Designing a minibinder against a Micromonospora SDR family oxidoreductase

The target was a Micromonospora oxidoreductase of the short-chain dehydrogenase/reductase (SDR) family. Its binding site consisted mainly of a helical stretch and several loops, with hydrophobic patches lying among charged side chains. The binder was a 67-residue helical minibinder. All complexes described here were modelled, and all binding outcomes were predicted from them rather than measured.

Target sequence: MRGRVAVVTGAGSGIGLAVARRLADEGAEVVSADLDVSACVGVPVTADLGTPAGVAAVVREVTSRYGGADVLVNNVALAPYRDAFTDIDDAAWQRTWDVNVMSCVRLCRALVPLMVERGGGSVVTIGSEAARHPKPHMLDYAVSKAALLSLAKGLALEYGSRGVRVNTVAPGPTRTATMDAYLESVALRLGIDVSAAADHVVHELRRLPLGRMNEPEDVAEVVLFLAGDRSRQVTGSEYAVNGGSTASM

Starting binder sequence: MSEKLKELKELLEILNKAEIPGLDEDEMKVIIDLAREAIAAGDPDPEYIEKAIKIVKKVLKFSYGFQ

Predicted structure:
């Protein structure tokens, strides 16, 4: 990645932070965008990416420092829990769409033409199992993630001849701080310790074929592969990083 | 206890609107049900209610749009 410029959204925690760190360790100049950038690596940009102004702030920082980007990692997402479909009012639908879909649209619209001018690039979107396997309680999120699959394929088809690849990574269960809180919830409800709760989730609830959850770094390795030259023939694809958690192809 | 229960009810309302990275629907349901069970029990286990509050606050710390 040496000499390349990467933009990572949602880079303040979890998978986004691990991606930003991994790209920086490979020599990329990283612009990290999030609402809370206190833990970020590289050049931090505090921005609400659900707004045109927030996206413009990121684009301005990238263009003023580097003239454009070579890698864009779209990781920011809003995933609000809903009791029922009828509880999702118009404002909630619009906010989820603005953060999850329009952030990606606006960043791609600004940065993909600059990637073309720079001789090519890579867009990696962090997807979700929910795009193909929606469940009750997060339908607005699931719809947004399905929209991102279509967007990624369309951009790959349009920009492939100009050296821009566009791919999706769909993580499964990943050891983030919020996953640790979920494991604490399981432990509390079952009256067991957190280590036993983790074993229960992996082997009994999720039945992960590889016998463990992702670390955020496991997802970041696949993002790095898709960002770099080793994946030069890979575009319009979706890569599951989930320890085998979904039975479907 | 009444104030802790009130706090947990308020946190649950916020949680129902929060973006929580890295969790799926079933995992979020477990956390929400923990809070709901603590509220519905009415029985004073103040340690359980305080642990539920701590867990929900930890999750909300990483939510998008609540900072």
């Amino acid at each position: 990645m040496r000499g390349r410029v990467a933009v990572v959204t949602g880079a303040g925690s979890g998978i986004g932070l691990a991606v930003a760190r991994r790209l920086a360790d490979e020599g990329a100049e990283v612009v990290s965008a999030d609402l809370d950038v206190s833990a970020c690596v590289g050049v931090p940009v505090t921005a609400d990416l659900g707004t045109p102004a927030g996206v413009a702030a990121v684009v301005r920082e990238v263009t003023s420092r580097y003239g454009g980007a070579d890698v864009l990692v779209n990781n920011v997402a809003l995933a609000p829990y809903r009791d029922a479909f009828t509880d999702i009012d118009d404002a909630a639908w619009q906010r989820t769409w603005d953060v999850n879909v329009m952030s990606c649209v606006r960043l791609c619209r600004a940065l993909v033409p600059l990637m073309v001018e720079r001789g090519g690039g890579s867009v990696v979107t962090i997807g979700s199992e929910a795009a193909r396997h929606p469940k009750p309680h997060m339908l607005d999120y699931a719809v947004s993630k399905a929209a991102l699959l279509s967007l990624a394929k369309g951009l790959a088809l349009e920009y492939g001849s100009r050296g821009v690849r566009v791919n999706t990574v769909a993580p499964g269960p990943t050891r983030t701080a919020t996953m640790d809180a979920y494991l604490e919830s399981v432990a509390l409800r079952l009256g067991i310790d957190v280590s036993a709760a983790a074993d229960h989730v992996v082997h009994e609830l999720r039945r992960l074929p590889l016998g463990r959850m992702n670390e955020p770094e496991d997802v970041a390795e696949v993002v790095l592969f898709l960002a770099g030259d080793r994946s030069r023939q890979v575009t319009g694809s979706e890569y599951a990083v989930n320890g085998g958690s979904t039975a479907s192809m | 206890m009444s104030e802790k229960l009130k706090e947990l009810k308020e946190l649950l309302e916020i949680l129902n609107k929060a973006e929580i990275p890295g969790l799926d629907e079933d995992e979020m349901k477990v956390i929400i049900d923990l809070a709901r069970e603590a509220i519905a029990a009415g029985d004073p286990d103040p340690e359980y209610i305080e642990k539920a509050i701590k867990i929900v606050k930890k999750v909300l710390k990483f939510s998008y749009g609540f900072q």

In the starting model, binder helix 2 lay against target Y81, M138 and Y182, while helix 3 ran along target A177, A181, E184 and L188. Acidic binder residues paired with target K135, R189 and R206, and Y64 in the binder's tail sat among target L35, V76 and V99. Each mutant was made from the best design so far and compared with it. All substitutions were in the binder.

1. From what the model said, D24->G likely had little effect on binding. Binder D24, in the loop before helix 2, had formed a salt bridge with target R206, whereas glycine only grazed target M138. The bridge may have been dispensable because binder E27 also paired with that arginine, or the flexibility of glycine may have made up for its loss. The starting design was kept.

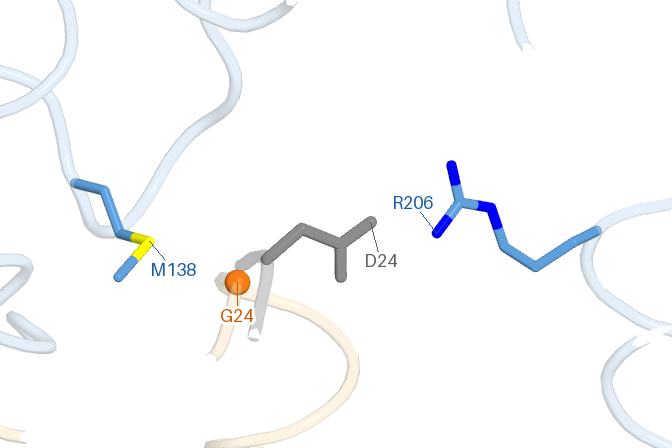
D24->G near target M138 and R206, with the old side chain in gray, the new one in orange and target residues in blue. In every panel, a dashed line is a polar contact in that particular model; the description keeps to bonds found in a majority of the models.

2. When V30->N was introduced into the binder, predicted binding improved. The valine, on helix 2, had rested against target Y182. Asparagine kept that contact and added a hydrogen bond to target S185, which valine's hydrocarbon side chain could not make and which plausibly explained the gain. Packing also shifted elsewhere, with binder E19 reaching target P80 and binder I55 reaching target L188. This mutant became the best design so far.

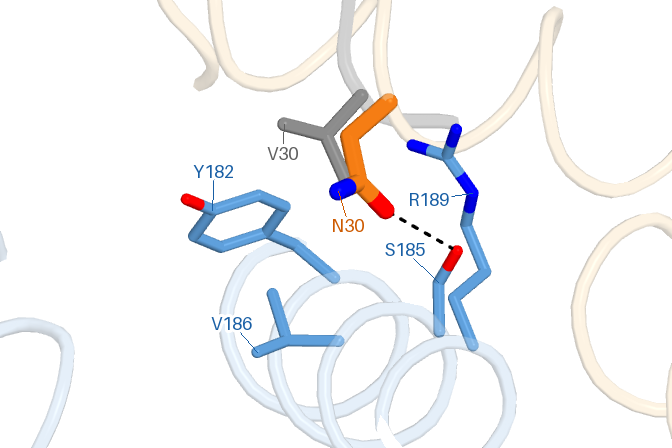
V30->N with target Y182, S185, V186 and R189.

3. The predicted affinity with F62->H roughly equalled that of the best design so far. On helix 3, the phenylalanine had touched target S13, A177 and T178, and histidine held on to the last two. A smaller, more polar ring therefore seemed adequate here, though it offered no clear advantage. The substitution was not adopted at this step.

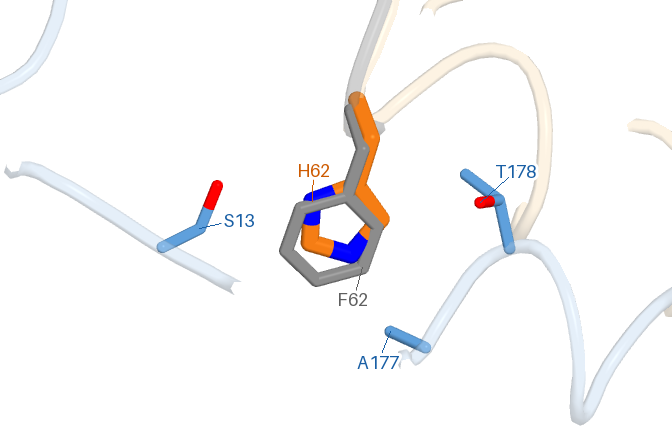
F62->H with target S13, A177 and T178.

4. According to the model, E27->H likely left binding about the same. Histidine preserved the contacts of this helix 2 position with target M179 and Y182 but gave up the salt bridge to target R206. The retained packing may have mattered more than the charge, particularly with binder D24 still paired to the arginine. E27 stayed in place.

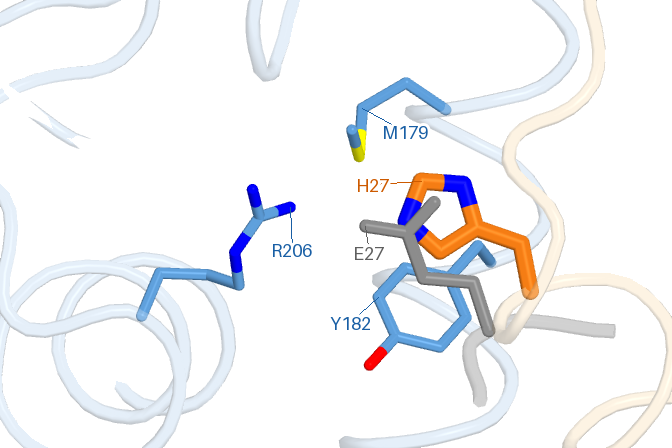
E27->H with target M179, Y182 and R206.

5. When P21->K, V59->L and Y64->L were introduced together, predicted binding weakened greatly. The backbone of binder loop residue P21 had hydrogen-bonded to target T178, while V59 on helix 3 had hardly reached the target. Binder Y64 had nestled against target L35, V76, L78 and V99, with hydrogen bonds to D48 and the backbone of L49. The mutant could not be placed reliably, so its contacts were unknown. Losing the tyrosine's ring and hydroxyl was a plausible cause, but the three effects could not be separated. The mutant was discarded.

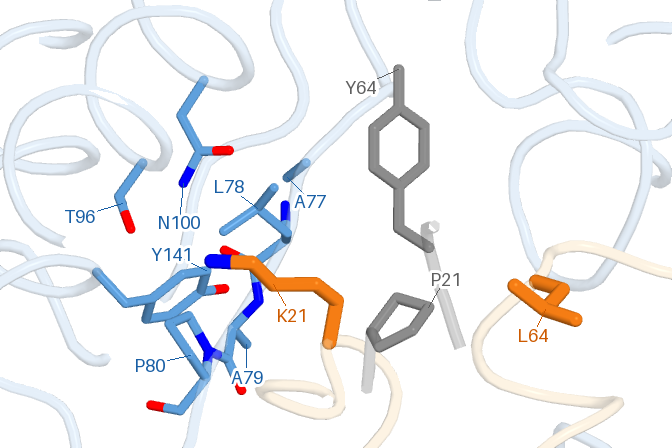
Y64->L and P21->K, laid onto the earlier design's pose, with target residues including A77, L78, A79 and P80.

6. The computed affinity with I32->K, Y48->K and F62->H trailed that of the best design so far. Binder I32 on helix 2 had lain against target Y81, and binder Y48 on helix 3 against target L188. No dependable complex emerged. Because F62->H alone had been tolerated, suspicion fell on the lysines, each of which put a charge at a hydrophobic contact. The combination was dropped.

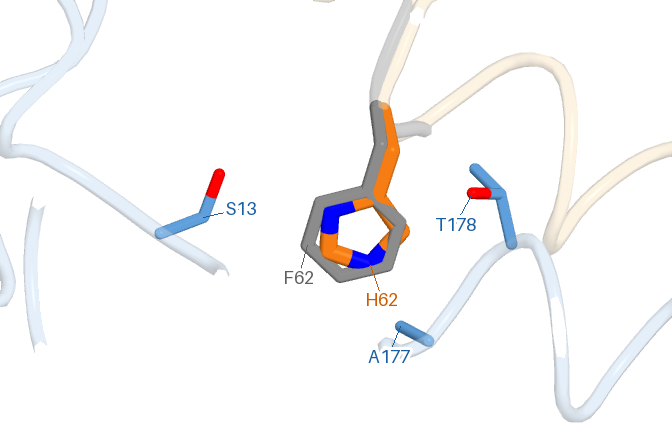
The F62->H substitution of mutant 6, with target S13, A177 and T178.

7. From what the model said, N30->D likely diminished binding. Binder N30 had contacted target Y182 and hydrogen-bonded to S185, and the position of the mutant on the target was uncertain. Aspartate has nearly the same shape as asparagine, but its side chain is charged and cannot donate a hydrogen bond. Taken with the earlier valine, this suggested a preference for a polar but neutral group. N30 was retained.

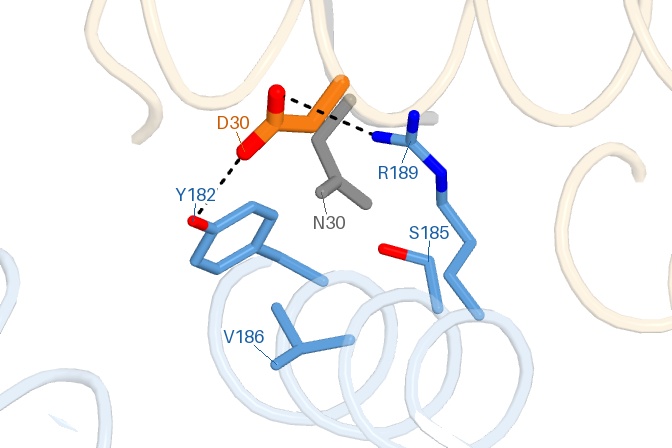
N30->D with target Y182, S185, V186 and R189.

8. With K29->I, D33->E and E37->Q introduced into helix 2, binding was predicted to weaken sharply. Binder K29 had leaned on target Y81, binder D33 had only brushed target R189, and binder E37 had formed a salt bridge with that arginine. Neutralizing E37 may have contributed, but the mutant gave no trustworthy structure and no single substitution could be blamed. None was carried forward.

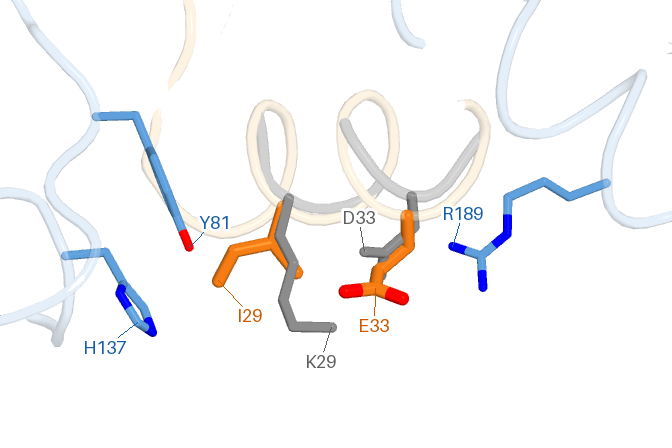
K29->I and D33->E with target Y81, H137 and R189.

9. The predicted affinity conferred by D24->S fell below that of the best design so far. Serine removed the charge that had paired with target R206, and the binder was no longer placed with confidence. The lost bridge was an incomplete explanation, since glycine had been tolerated here in the starting design. Perhaps glycine allowed a loop adjustment that serine did not, but the contacts did not settle this. D24 was kept.

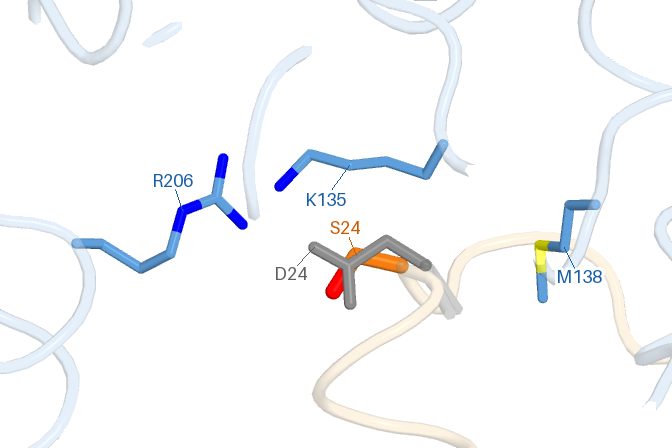
D24->S with target K135, M138 and R206.

10. The model indicated that D33->E, Y48->L and Y64->M together likely reduced binding. Binder D33 had been marginal to the interface, whereas Y48 had covered target L188 and Y64 had combined broad packing with hydrogen bonds to target D48 and L49. Leucine and methionine offered hydrophobic surface without a ring or hydroxyl, which may have been insufficient. With three changes and no reliable complex, the cause stayed open, and the mutant was set aside.

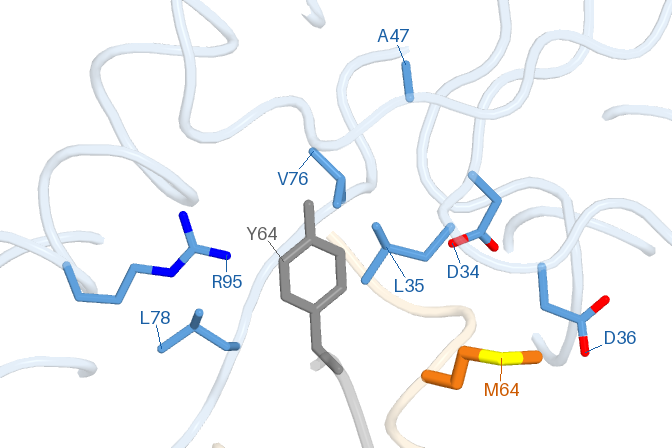
Y64->M, laid onto the earlier design's pose, with target residues including L35, V76, L78 and R95.

11. When I31->G, R36->K and F62->V were introduced, modelled binding became much weaker. On helix 2, binder I31 had pressed against target Y182 and binder R36 had paired with target D83, while binder F62 had met target S13, A177 and T178. The new contacts could not be established. Glycine removes packing surface and tends to destabilize helices, and lysine and valine have less reach than the residues they replaced, so any of the three could have contributed. All were left out.

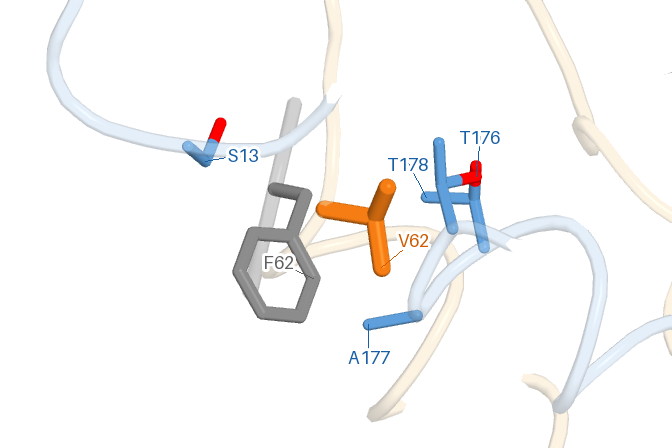
F62->V, laid onto the earlier design's pose, with target S13, T176, A177 and T178.

12. The expected affinity with E37->L trailed far behind that of the best design so far. Leucine suits a helix but could not replace the glutamate's salt bridge to target R189, and the model found no convincing arrangement of the complex. As a lone substitution, this pointed more directly than mutant 8 to the value of that charge pair. E37 was retained.

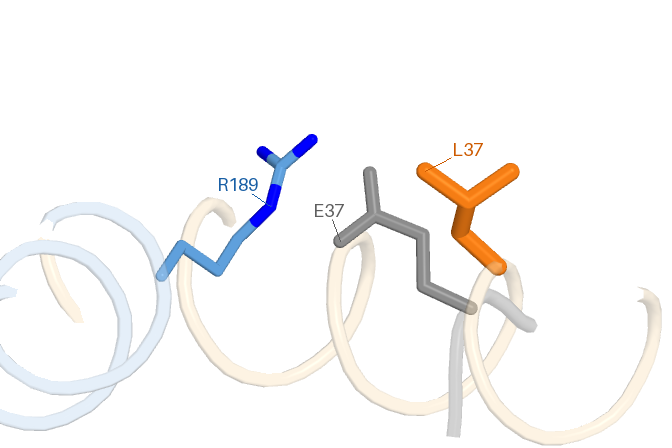
E37->L, laid onto the earlier design's pose, with target R189.

13. From what the model said, E19->K likely weakened binding. Binder E19, in the loop after helix 1, had lain against target L78 and P80, and the mutant's contacts were uncertain. Target R82 and R95 were in the vicinity, so the charge reversal may have brought a positive side chain into an already positive region. The substitution was rejected.

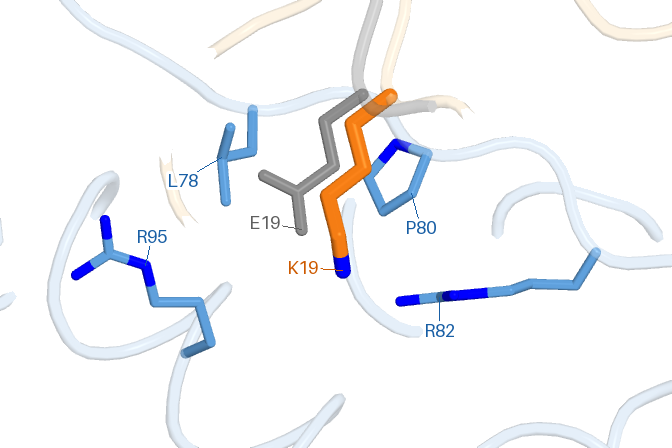
E19->K with target L78, P80, R82 and R95.

14. When E37->Y was introduced, predicted binding dropped steeply. Tyrosine can stack against arginine, but no reliable complex showed it replacing the salt bridge to target R189. An aliphatic and an aromatic residue had now fared similarly here, which suggested that the position needed its negative charge. The best design so far was unchanged.

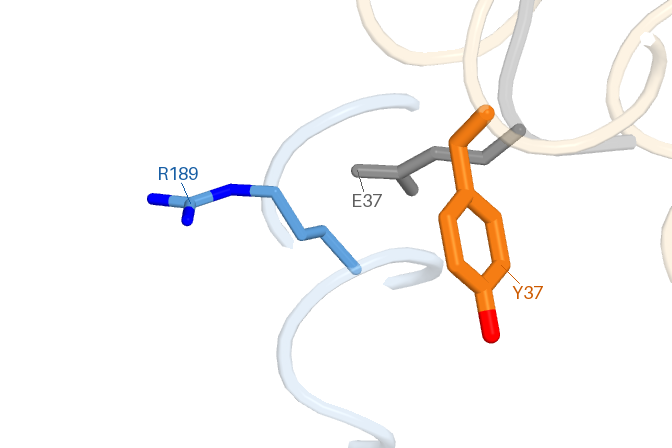
E37->Y with target R189.

15. The computed affinity conferred by Y48->K was far below that of the best design so far. The binder's tyrosine had offered a broad ring face to target L188, and a flexible, charged lysine was probably a poor replacement, although its placement could not be determined. This substitution could thus have accounted for the loss in mutant 6. The contacts did not explain why it cost more alone than in that combination. Y48 was kept.

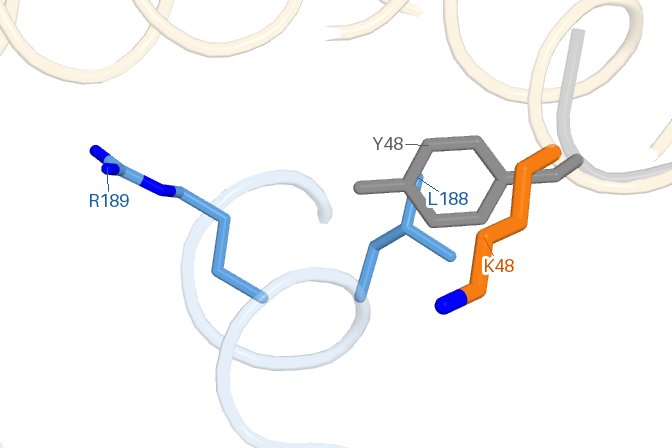
Y48->K with target L188 and R189.

16. According to the model, E25->A likely enhanced binding greatly. At the start of helix 2, the glutamate had touched target Y81, K135, H137 and M138, whereas alanine touched only M138. Meanwhile, binder D24 gained a salt bridge to target K135. Alanine may have spared the cost of partly burying a carboxylate and eased repulsion within the binder's acidic run from D24 to E27. This mutant, which also carried V30->N, became the best design so far.

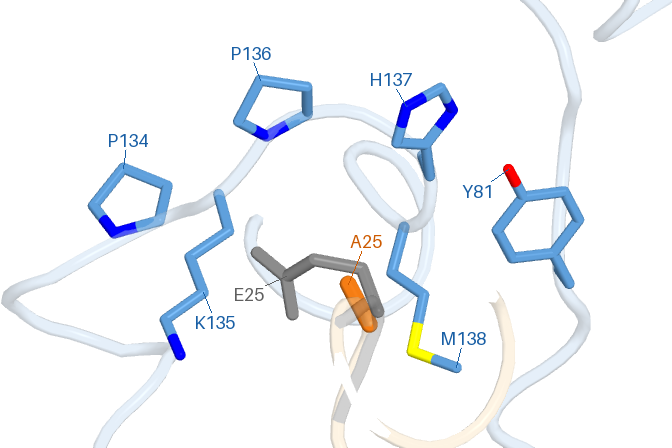
E25->A with target Y81, P134, K135, P136, H137 and M138.

17. When N16->K, P21->G and F62->H were introduced, predicted binding improved. On helix 1, binder N16 had skimmed target Y81, and lysine also came within reach of target D83. Binder P21 by now made only light contact with target A77 and T178, which glycine extended to L78 and A79. Histidine again kept target A177 and T178 while losing S13, and binder E19 gained contact with target R95. A more flexible loop or a favorable charge near target D83 might have helped, but neither was tested alone. All three substitutions were carried forward.

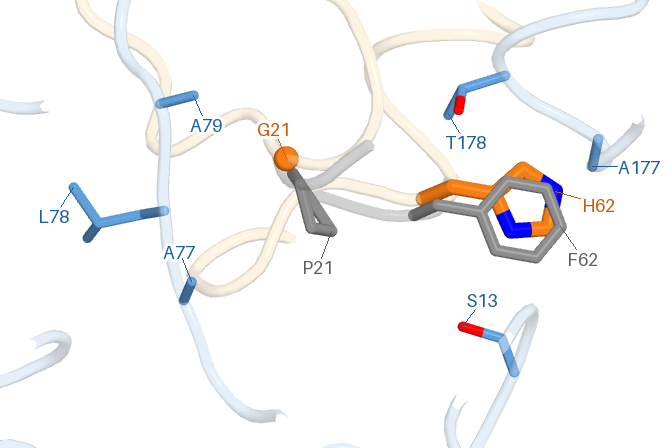
F62->H and P21->G with target S13, A77, L78, A79, A177 and T178.

18. The predicted affinity with K51->R about matched that of the best design so far. Both side chains lay against target L188 from helix 3. The contact probably relied on the hydrocarbon stem common to lysine and arginine, leaving little for a different charged tip to add. K51 was kept.

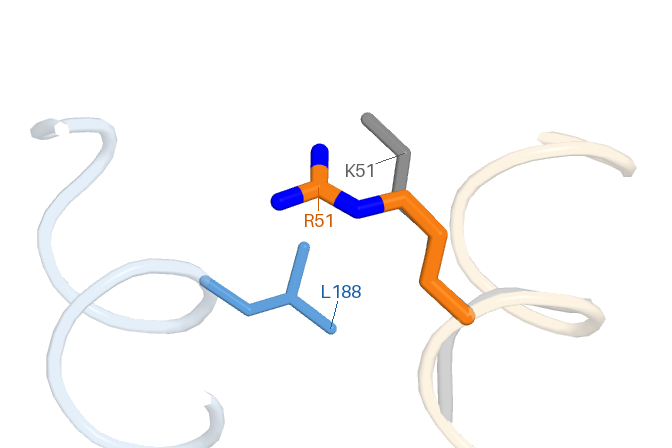
K51->R with target L188.

The best design overall was mutant 17, which carried N16->K, P21->G, E25->A, V30->N and F62->H. It was predicted to bind far better than the starting design, and its interface was modelled with confidence.

Final binder sequence: MSEKLKELKELLEILKKAEIGGLDADEMKNIIDLAREAIAAGDPDPEYIEKAIKIVKKVLKHSYGFQ

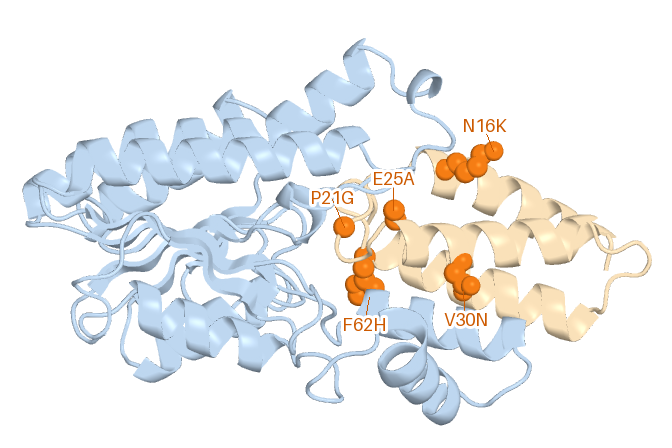
The whole final complex, with the target in pale blue, the binder in pale orange and the side chains that differ from the start as orange spheres.

The predictions favored a binder that met the target's basic residues with well-placed acids. The clearest case was binder E37 opposite target R189, where leucine and tyrosine were both very costly. Binder E19, which paired with target R95 in the final model, was preferred to lysine. Demands around target R206 were looser: binder position 27 accepted histidine, and position 24 accepted glycine, though not serine.

They also favored a tyrosine over lysine at binder position 48, against target L188. Binder I31 against target Y182, binder I32 against target Y81 and the hydrogen-bonding binder Y64 looked worth preserving too, although these were changed only in combinations. Binder position 62 accepted either phenylalanine or histidine, and position 51 either lysine or arginine.

The predicted gains came from a small, uncharged alanine at binder position 25 beside target M138, a neutral amide at position 30 beside target S185, and binder K16, G21 and H62 as a set. The changes most clearly disfavored were removing the acid at binder position 37, placing lysine at 19 or 48, and placing an acid at 25 or 30.